The target is cytochrome c oxidase assembly factor 6, from Bilateria; the sequence may cover only one domain of it.

Target sequence: MTDKPSFPNAESRKLCWAARDDYFKCLNNNSGDETKCAQKRQGFDEHCSKTWVKYFIRRRDFLKYKDEVQEKGFIPTEDEEKT

Starting binder, the first running best: SLKMKEFIEKVIELLEELKKKQSGEAKEVIQFYINDLRNLDFSDESKKFIAKFIAADIAMLLKDEYEDDPEEAKEIIEDFKKKLEKILKEYENQ

A model of the two together, with the target as the first chain:
């Protein structure tokens, strides 16, 4: 009762990962415009818990900032705290 | 650099200890942060950025996981942040 795994089986995890990838591919193809990717976002929300959705979105932001620091040689001081 | 790799390993160790105290989704998400830190390449300038991001994300994760017991969440988050800041200060002066 105290342990609640994220996914009941490997298939449900694969569905979550696939829906994530579809949503992020849509965002990449549309310059991050979430309104053009609402249908893919719905799939992401359907197959993944809120916790995983939040993590994956924040991870995408983290990787973007990491790449900017590496390319520009300094850390941006004005950040996106809301994502 | 060697100092950056040491910093990353210390943060991973802290996350491993936190993970042991958690269950369910929180435990699995923390493992993903560990995987990211282990597998990504970070510049030497990234220590403060990493610490800031991890602290914010762990706080958000634990607040959601412990919605029914916000005082326990606060205690765990404050302890984690204190330990993370200690690690950051250890490596900022080198």

Every structure and every binding outcome below was computed, not measured in a laboratory.

## Step 1: glutamate 25 to asparagine

With the mutation glutamate 25 to asparagine, the binder's predicted affinity for the target was lower than that of the running best. Glu25 sits in the binder's second helix, where it hydrogen-bonded to Ser49 and Thr51 of the target and lay against Ser6 and Thr51. Asn25 kept its touch on Thr51 and hydrogen-bonded to Trp52 instead, while the binder's Glu65 picked up a hydrogen bond to Thr51. Asparagine is polar but uncharged, so the loss of the negative charge probably mattered. The starting design stayed the running best.

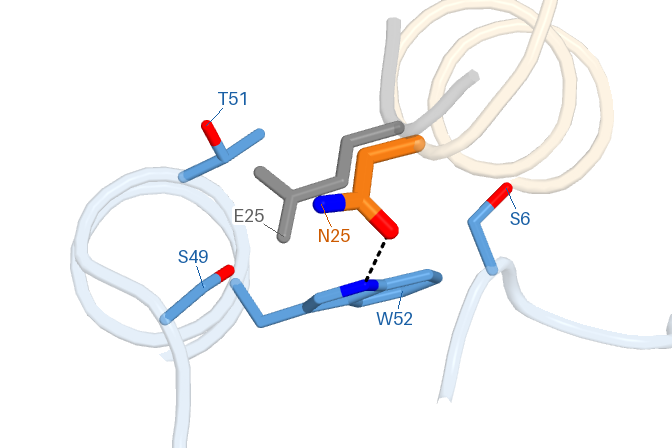
Glutamate 25 to asparagine, with the old side chain in gray, the new one in orange, and the target's Ser6, Ser49, Thr51 and Trp52 in blue. Only one of the repeated predictions is pictured each time, with dashes for its possible hydrogen bonds; only those that persist from model to model count as bonds in the text.

## Step 2: aspartate 36 to glutamate

This step modified the binder through aspartate 36 to glutamate, and its predicted affinity for the target fell far below the running best. Asp36, also in the second helix, formed a salt bridge with the target's Arg59 and a hydrogen bond to its Tyr55. For Glu36 the model gave no dependable placement, so its new contacts cannot be described. The charge was unchanged and the side chain only slightly longer, which suggests that the added length was poorly tolerated here. The mutation was dropped.

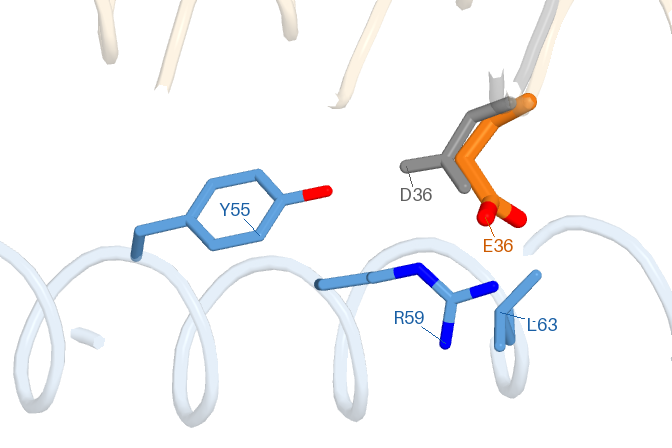
Aspartate 36 to glutamate, with the variant laid onto the earlier design's pose, near the target's Tyr55, Arg59 and Leu63.

## Step 3: glycine 24 to alanine and glutamate 25 to serine

In the variant combining glycine 24 to alanine with glutamate 25 to serine, predicted recognition of the target was poorer than in the running best. Gly24, in the loop just before the second helix, had only marginal contact with the target's Lys4 and Ser6, and Ala24 had little more, grazing Asp3, Lys4 and Pro5. At position 25 the change was larger: Ser25 still lay against Ser6 but lost the hydrogen bonds to Ser49 and Thr51. The binder's Glu28 also lost its packing against Ser6. Serine is short and uncharged, a likely handicap at position 25, but the two mutations were not tested apart. Neither was kept.

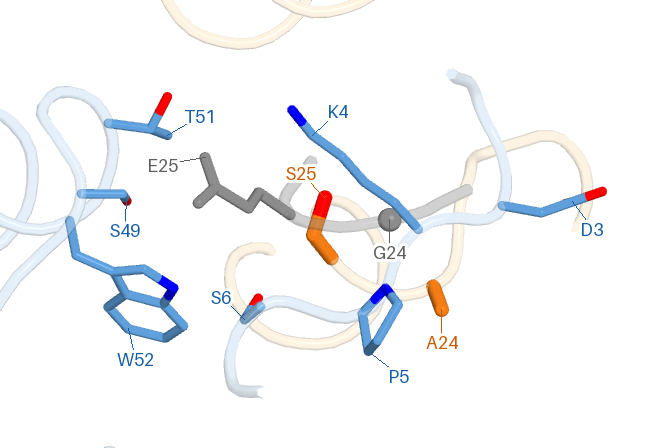
Glycine 24 to alanine and glutamate 25 to serine, beside the target's Asp3, Lys4, Pro5, Ser6, Ser49, Thr51 and Trp52.

## Step 4: phenylalanine 32 to tyrosine

The interface with the target after phenylalanine 32 to tyrosine was predicted to be about as stable as that of the running best. Phe32 lies in the second helix, against an aromatic group on the target: Trp17, Trp52, Tyr55 and Phe56. Tyr32 kept the first three and lost only Phe56. Tyrosine retains the aromatic ring, which probably explains why so little changed. With no gain to show, the mutation was not carried forward.

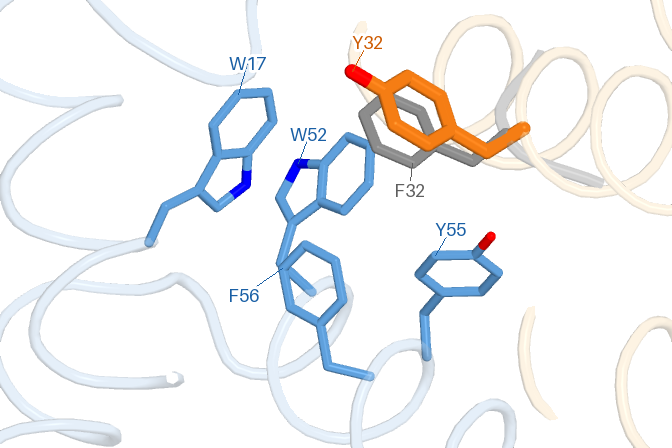
Phenylalanine 32 to tyrosine, facing the target's Trp17, Trp52, Tyr55 and Phe56.

## Step 5: glutamate 28 to lysine

According to the prediction, glutamate 28 to lysine made the binder worse than the running best at holding the target. Glu28, one helical turn after Glu25, hydrogen-bonded to the target's Ser6 and rested on Ser6 and Trp52. Lys28 still rested on Trp52 but lost Ser6 altogether. The swap reversed the side chain's charge, and a positive group seems a poor replacement for an acid at this spot. The running best remained the starting design.

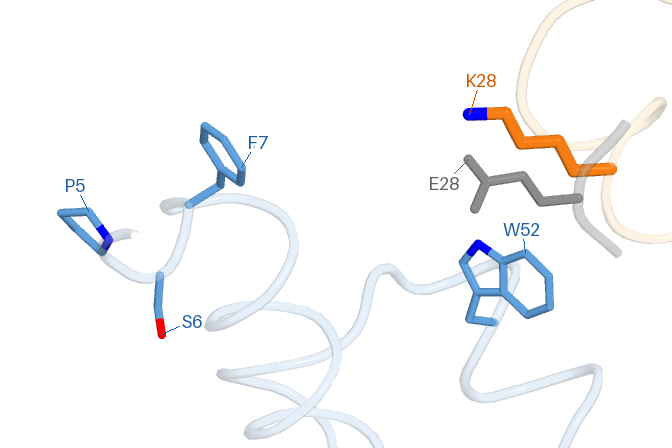
Glutamate 28 to lysine, with the target's Pro5, Ser6, Phe7 and Trp52.

## Step 6: aspartate 41 to glutamate

Next came aspartate 41 to glutamate, which left predicted binding to the target about the same as in the running best. Asp41 sits in the loop between the second and third helices, and its contact with the target was a hydrogen bond from its own backbone to Lys66. Glu41 made the same bond. Because the backbone supplies this contact, a modest change of side chain would be expected to matter little. The mutation was not adopted.

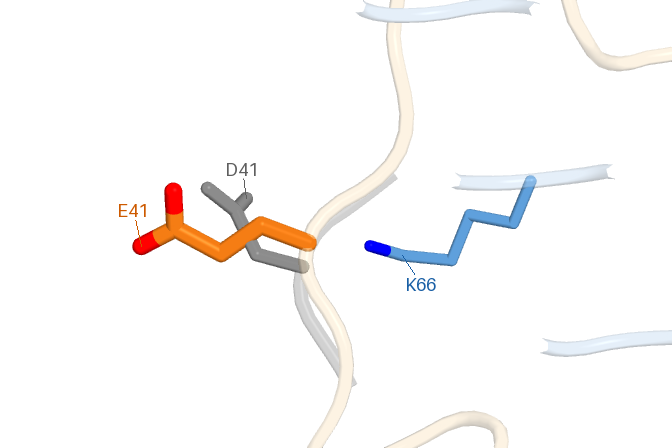
Aspartate 41 to glutamate, next to the target's Lys66.

## Step 7: phenylalanine 32 to leucine and aspartate 36 to asparagine

For the double variant, phenylalanine 32 to leucine plus aspartate 36 to asparagine, predicted affinity for the target was lower than the running best's. Leu32 reached Trp52 and Tyr55 of the target but no longer Trp17 or Phe56. Asn36 gave up the salt bridge with Arg59 and the hydrogen bond to Tyr55, keeping only slight contact with both residues. The binder's Glu28 also came away from Trp52. Losing an aromatic ring and a negative charge could each have contributed, and this variant cannot divide the blame. Both mutations were set aside.

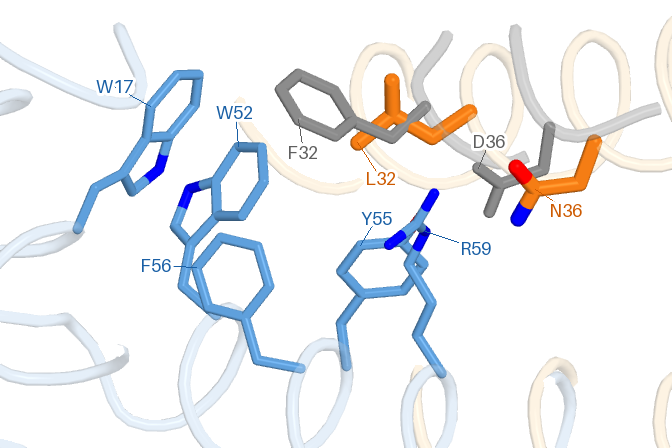
Phenylalanine 32 to leucine and aspartate 36 to asparagine, with the target's Trp17, Trp52, Tyr55, Phe56 and Arg59.

## Step 8: glutamate 25 to lysine

Here the binder was modified through glutamate 25 to lysine, and its predicted affinity for the target fell below the running best. Lys25 still lay against the target's Ser6 and Thr51, and touched Ser49 as well, but the hydrogen bonds Glu25 had made to Ser49 and Thr51 were gone. Elsewhere, the binder's Glu65 gained a hydrogen bond to Thr51. Contact was therefore largely preserved while the charge was reversed, which points to the acid's chemistry, more than simple coverage, as the thing missed. The running best did not change.

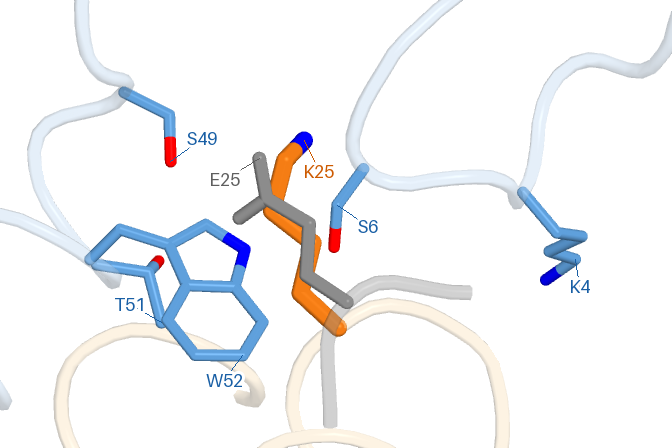
Glutamate 25 to lysine, with the target's Lys4, Ser6, Ser49, Thr51 and Trp52.

## Step 9: glutamate 25 to arginine and aspartate 64 to serine

In the variant with glutamate 25 to arginine and aspartate 64 to serine, predicted recognition of the target was far poorer than in the running best. Asp64, in the third helix, had formed a salt bridge with the target's Lys54, while Glu25 had bonded to Ser49 and Thr51. The model could not place either replacement reliably, so no new contacts can be read from it. Serine has no charge with which to pair with Lys54, and arginine reverses the charge at position 25; either may have done harm, and the shares are unknown. Both mutations were discarded.

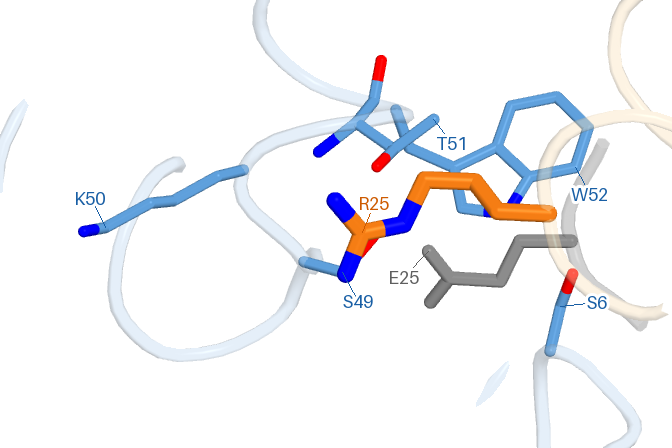
Glutamate 25 to arginine, with the variant laid onto the earlier design's pose, near the target's Ser6, Ser49, Lys50, Thr51 and Trp52.

## Step 10: phenylalanine 49 to lysine

The interface with the target after phenylalanine 49 to lysine was predicted to be less stable than the running best's. Phe49, in the third helix, packed against Phe62, Tyr65 and Lys66 of the target. Lys49 kept Tyr65, adding a hydrogen bond to it, but lost Phe62 and Lys66. One new polar bond apparently did not make up for the aromatic surface given away. The starting design was retained.

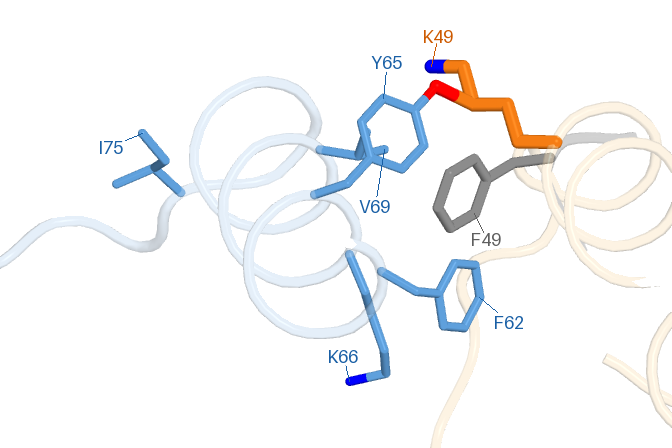
Phenylalanine 49 to lysine, with the target's Phe62, Tyr65, Lys66, Val69 and Ile75.

## Step 11: phenylalanine 32 to leucine

According to the prediction, phenylalanine 32 to leucine, this time alone, made the binder worse than the running best at holding the target. As in the double variant, Leu32 touched the target's Trp52 and Tyr55 but not Trp17 or Phe56. The binder's Glu28 also lost its packing against Ser6. Leucine is greasy but has no ring, and since tyrosine held its ground here, aromaticity seems to be what this position needs. The mutation was rejected.

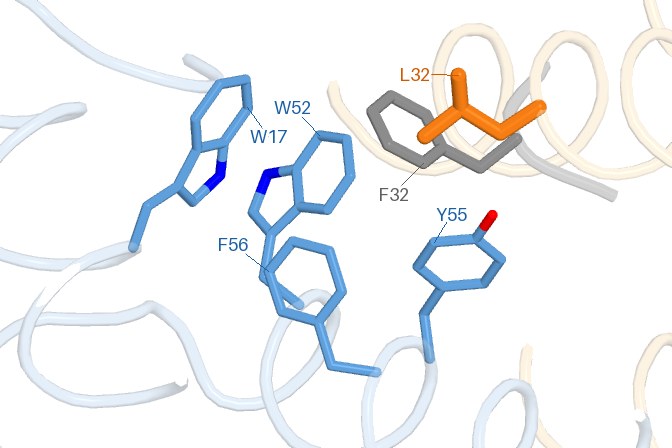
Phenylalanine 32 to leucine, with the target's Trp17, Trp52, Tyr55 and Phe56.

## Step 12: glutamate 25 to tryptophan

Consider glutamate 25 to tryptophan, which hurt predicted binding to the target relative to the running best. Trp25 lay against the target's Trp52, but the contacts with Ser6, Ser49 and Thr51 disappeared. The neighbouring Glu28 of the binder lost both its hydrogen bond to Ser6 and its packing there. A bulky, mostly nonpolar side chain probably suits this polar stretch of the target badly, even with an aromatic partner close by. Glu25 was kept.

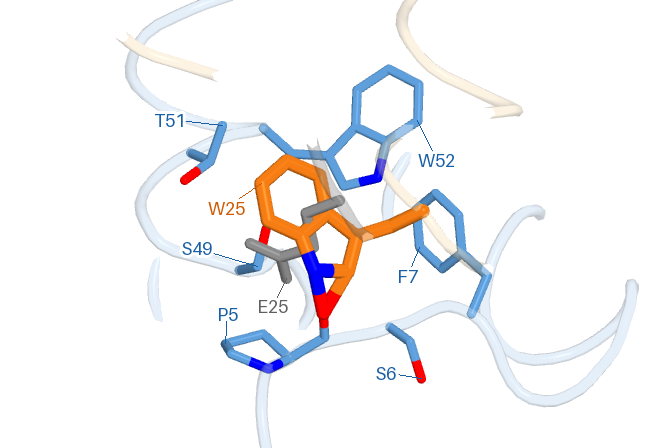
Glutamate 25 to tryptophan, with the target's Pro5, Ser6, Phe7, Ser49, Thr51 and Trp52.

## Step 13: glutamate 28 to alanine and phenylalanine 53 to glutamine

With glutamate 28 to alanine and phenylalanine 53 to glutamine together, the binder's predicted affinity for the target was lower than the running best's. Ala28 still touched the target's Trp52 but lost Ser6. Phe53, in the third helix, had covered Arg58 and Phe62; Gln53 kept only Phe62. The binder's Glu25 also lost its packing against Ser6 and Thr51. One mutation removed an acid and the other an aromatic ring, and either loss might account for the drop. The pair was not carried forward.

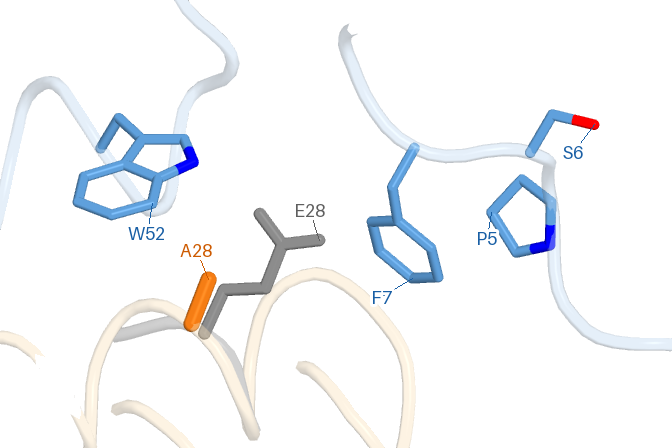
Glutamate 28 to alanine, with the target's Pro5, Ser6, Phe7 and Trp52.

## Step 14: phenylalanine 53 to tyrosine

This step changed the binder through phenylalanine 53 to tyrosine, and its predicted affinity for the target held steady against the running best. Tyr53 still covered the target's Arg58 and Phe62, and its side chain added hydrogen bonds to the backbone of Arg58 and Arg59. Keeping the ring probably preserved the original packing; why the extra bonds brought no predicted benefit is not clear from the contacts. The running best still carried Phe53.

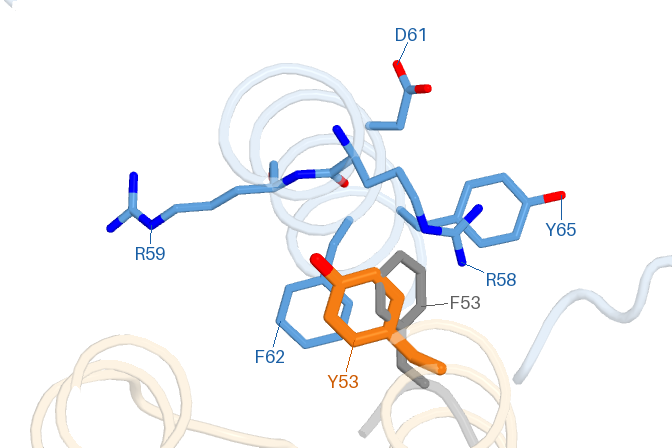
Phenylalanine 53 to tyrosine, with the target's Arg58, Arg59, Asp61, Phe62 and Tyr65.

## Step 15: leucine 40 to methionine and serine 43 to alanine

In the variant joining leucine 40 to methionine with serine 43 to alanine, predicted recognition of the target was better than in the running best. Both positions lie in the loop between the second and third helices. Leu40 had touched only Leu63 of the target; Met40 reached Phe62, Leu63 and Lys66. Position 43 merely grazed Val69 before and after. Elsewhere, the binder's Ser23 gained a hydrogen bond to Asp3, and Glu28 lost its packing against Ser6. Methionine's longer, flexible, nonpolar chain may have given the wider coverage, although this variant alone cannot separate the two mutations. Both were carried forward, making this the new running best.

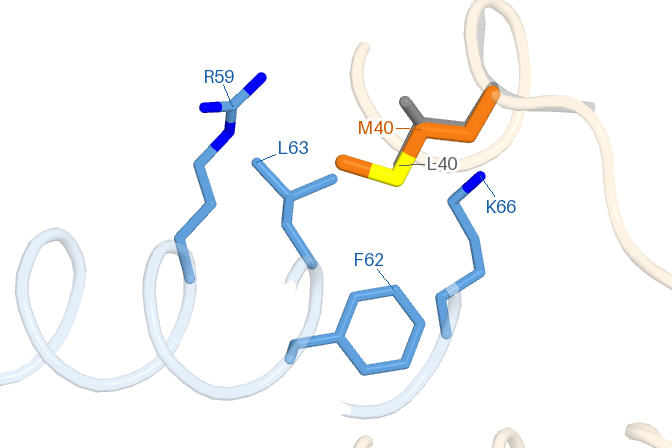
Leucine 40 to methionine, with the target's Arg59, Phe62, Leu63 and Lys66.

## Step 16: alanine 43 to serine

The interface with the target after alanine 43 to serine was predicted to be about as stable as the running best's. This restored the original residue at position 43 while leaving Met40 in place. Ser43 lay against the target's Gln70, whereas the binder's Glu25 lost a backbone-to-backbone hydrogen bond with Lys4 and its packing against Thr51. Since Met40 without Ala43 did about as well as the pair, the previous gain probably came mostly from methionine. Ala43 stayed in the running best.

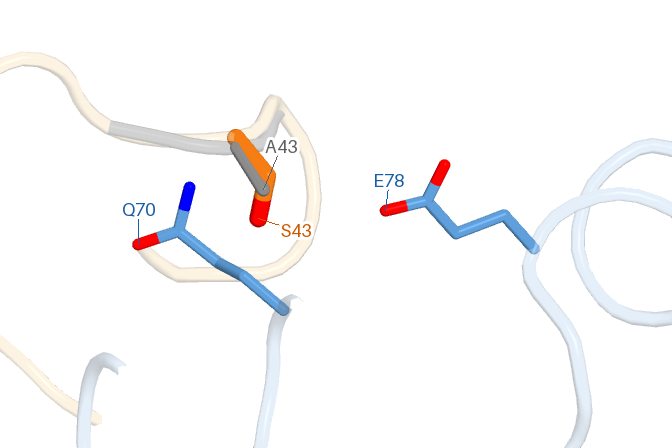
Alanine 43 to serine, with the old binder laid onto the new pose, near the target's Gln70 and Glu78.

## Step 17: phenylalanine 53 to tryptophan

According to the prediction, phenylalanine 53 to tryptophan made the binder better than the running best at holding the target. Trp53 lay against the target's Phe62 but no longer touched Arg58. The binder's Phe49 gained contact with Lys66, while Ser23 lost its hydrogen bond to Asp3 and Glu25 its backbone bond with Lys4. The contact list thus shows losses as well as gains and does not fully explain the result; tryptophan's larger aromatic surface against Phe62 is a plausible reason. The mutation was adopted, giving a new running best.

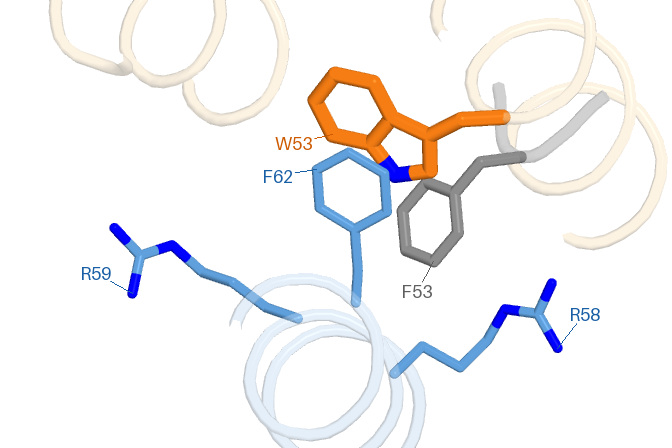
Phenylalanine 53 to tryptophan, with the target's Arg58, Arg59 and Phe62.

## Step 18: glutamate 25 to aspartate

Now take glutamate 25 to aspartate, which helped predicted binding to the target compared with the running best. In that design, Glu25 hydrogen-bonded to the target's Ser49 and Thr51 and lay against Thr51 and Trp52. Asp25 hydrogen-bonded to Ser6, Ser49 and Trp52, and packed against Ser6, Thr51 and Trp52. The binder's Glu28 also gained a salt bridge with Arg13. Aspartate keeps the negative charge on a shorter side chain, which may suit this polar patch better. The mutation was carried forward into a new running best.

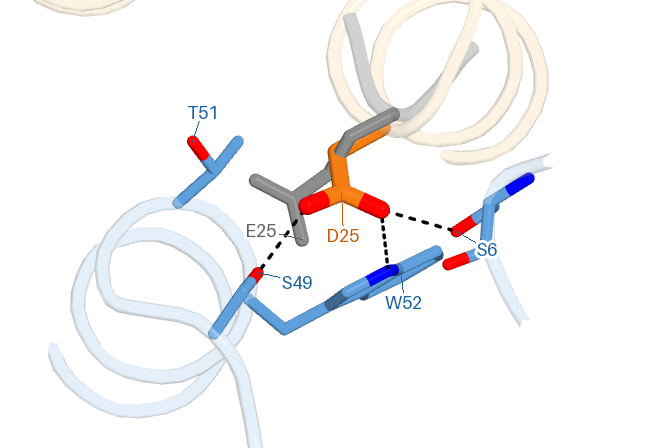
Glutamate 25 to aspartate, with the old binder laid onto the new pose, near the target's Ser6, Ser49, Thr51 and Trp52.

## Step 19: glutamate 67 to glutamine

With glutamate 67 to glutamine, the binder's predicted affinity for the target was lower than the running best's. Glu67, in a loop after the third helix, had formed a salt bridge with the target's Lys50. Gln67 made no lasting contact with the target, and the binder's Met40 lost its touch on Arg59. Glutamine is nearly the same size as glutamate but uncharged, so the lost charge pairing is the likely reason. Glu67 was kept.

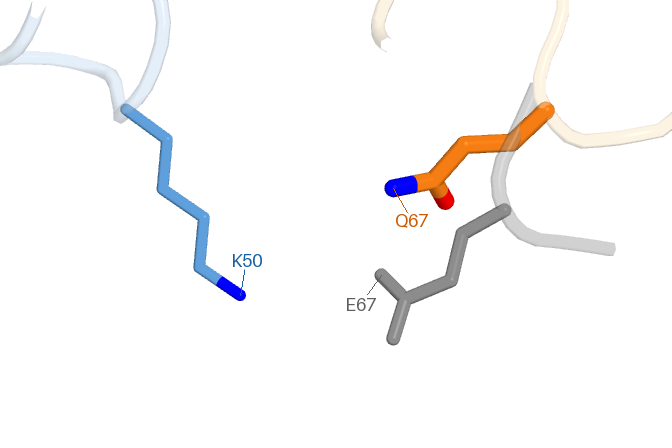
Glutamate 67 to glutamine, beside the target's Lys50.

## The overall best

The overall best was the design from step 18, which carries Met40, Ala43, Trp53 and Asp25. Its predicted binding was far better than that of the starting design, and the model placed its interface with confidence.

Final binder: SLKMKEFIEKVIELLEELKKKQSGDAKEVIQFYINDLRNMDFADESKKFIAKWIAADIAMLLKDEYEDDPEEAKEIIEDFKKKLEKILKEYENQ

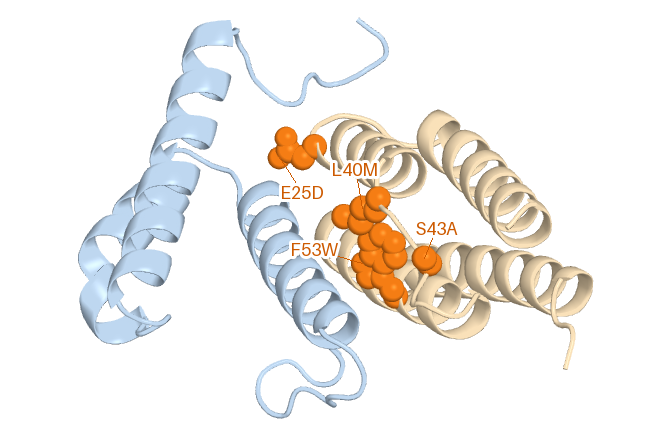
The whole final complex, with the target in pale blue, the binder in pale orange, and the side chains that differ from the start as orange spheres.

## What this target wants from a binder

The predictions favor an acidic edge beside a greasy, aromatic center. At position 25, facing the target's Ser6, Ser49, Thr51 and Trp52, a negative charge did best, with aspartate ahead of glutamate in the improved design; asparagine, lysine and tryptophan all lost ground. Position 28 favors glutamate over lysine, and probably over alanine, though alanine was tried only alongside another mutation.

Position 36 favors aspartate, which pairs with the target's Arg59. Even glutamate was predicted to be far worse, while asparagine was tested only in combination. Glu67 is worth keeping for its salt bridge with Lys50. Asp57 and Asp64 are modelled in salt bridges with Arg58 and Lys54, but Asp57 was never varied and Asp64 only together with position 25.

In the center, position 32 needs an aromatic ring against Trp17, Trp52 and Tyr55: phenylalanine or tyrosine, not leucine. Position 49 favors phenylalanine over lysine. Position 53 accepts phenylalanine or tyrosine and does best with tryptophan against Phe62. Position 40 appears to favor methionine, which spreads over Phe62 and Leu63. Positions 41 and 43 tolerated the small changes tried.

What the predictions advise against is placing lysine where the binder presents an acid or an aromatic ring to this target, removing the ring at position 32, or assuming that a similar residue is a safe swap. One extra carbon at position 36 was costly, while one fewer at position 25 helped.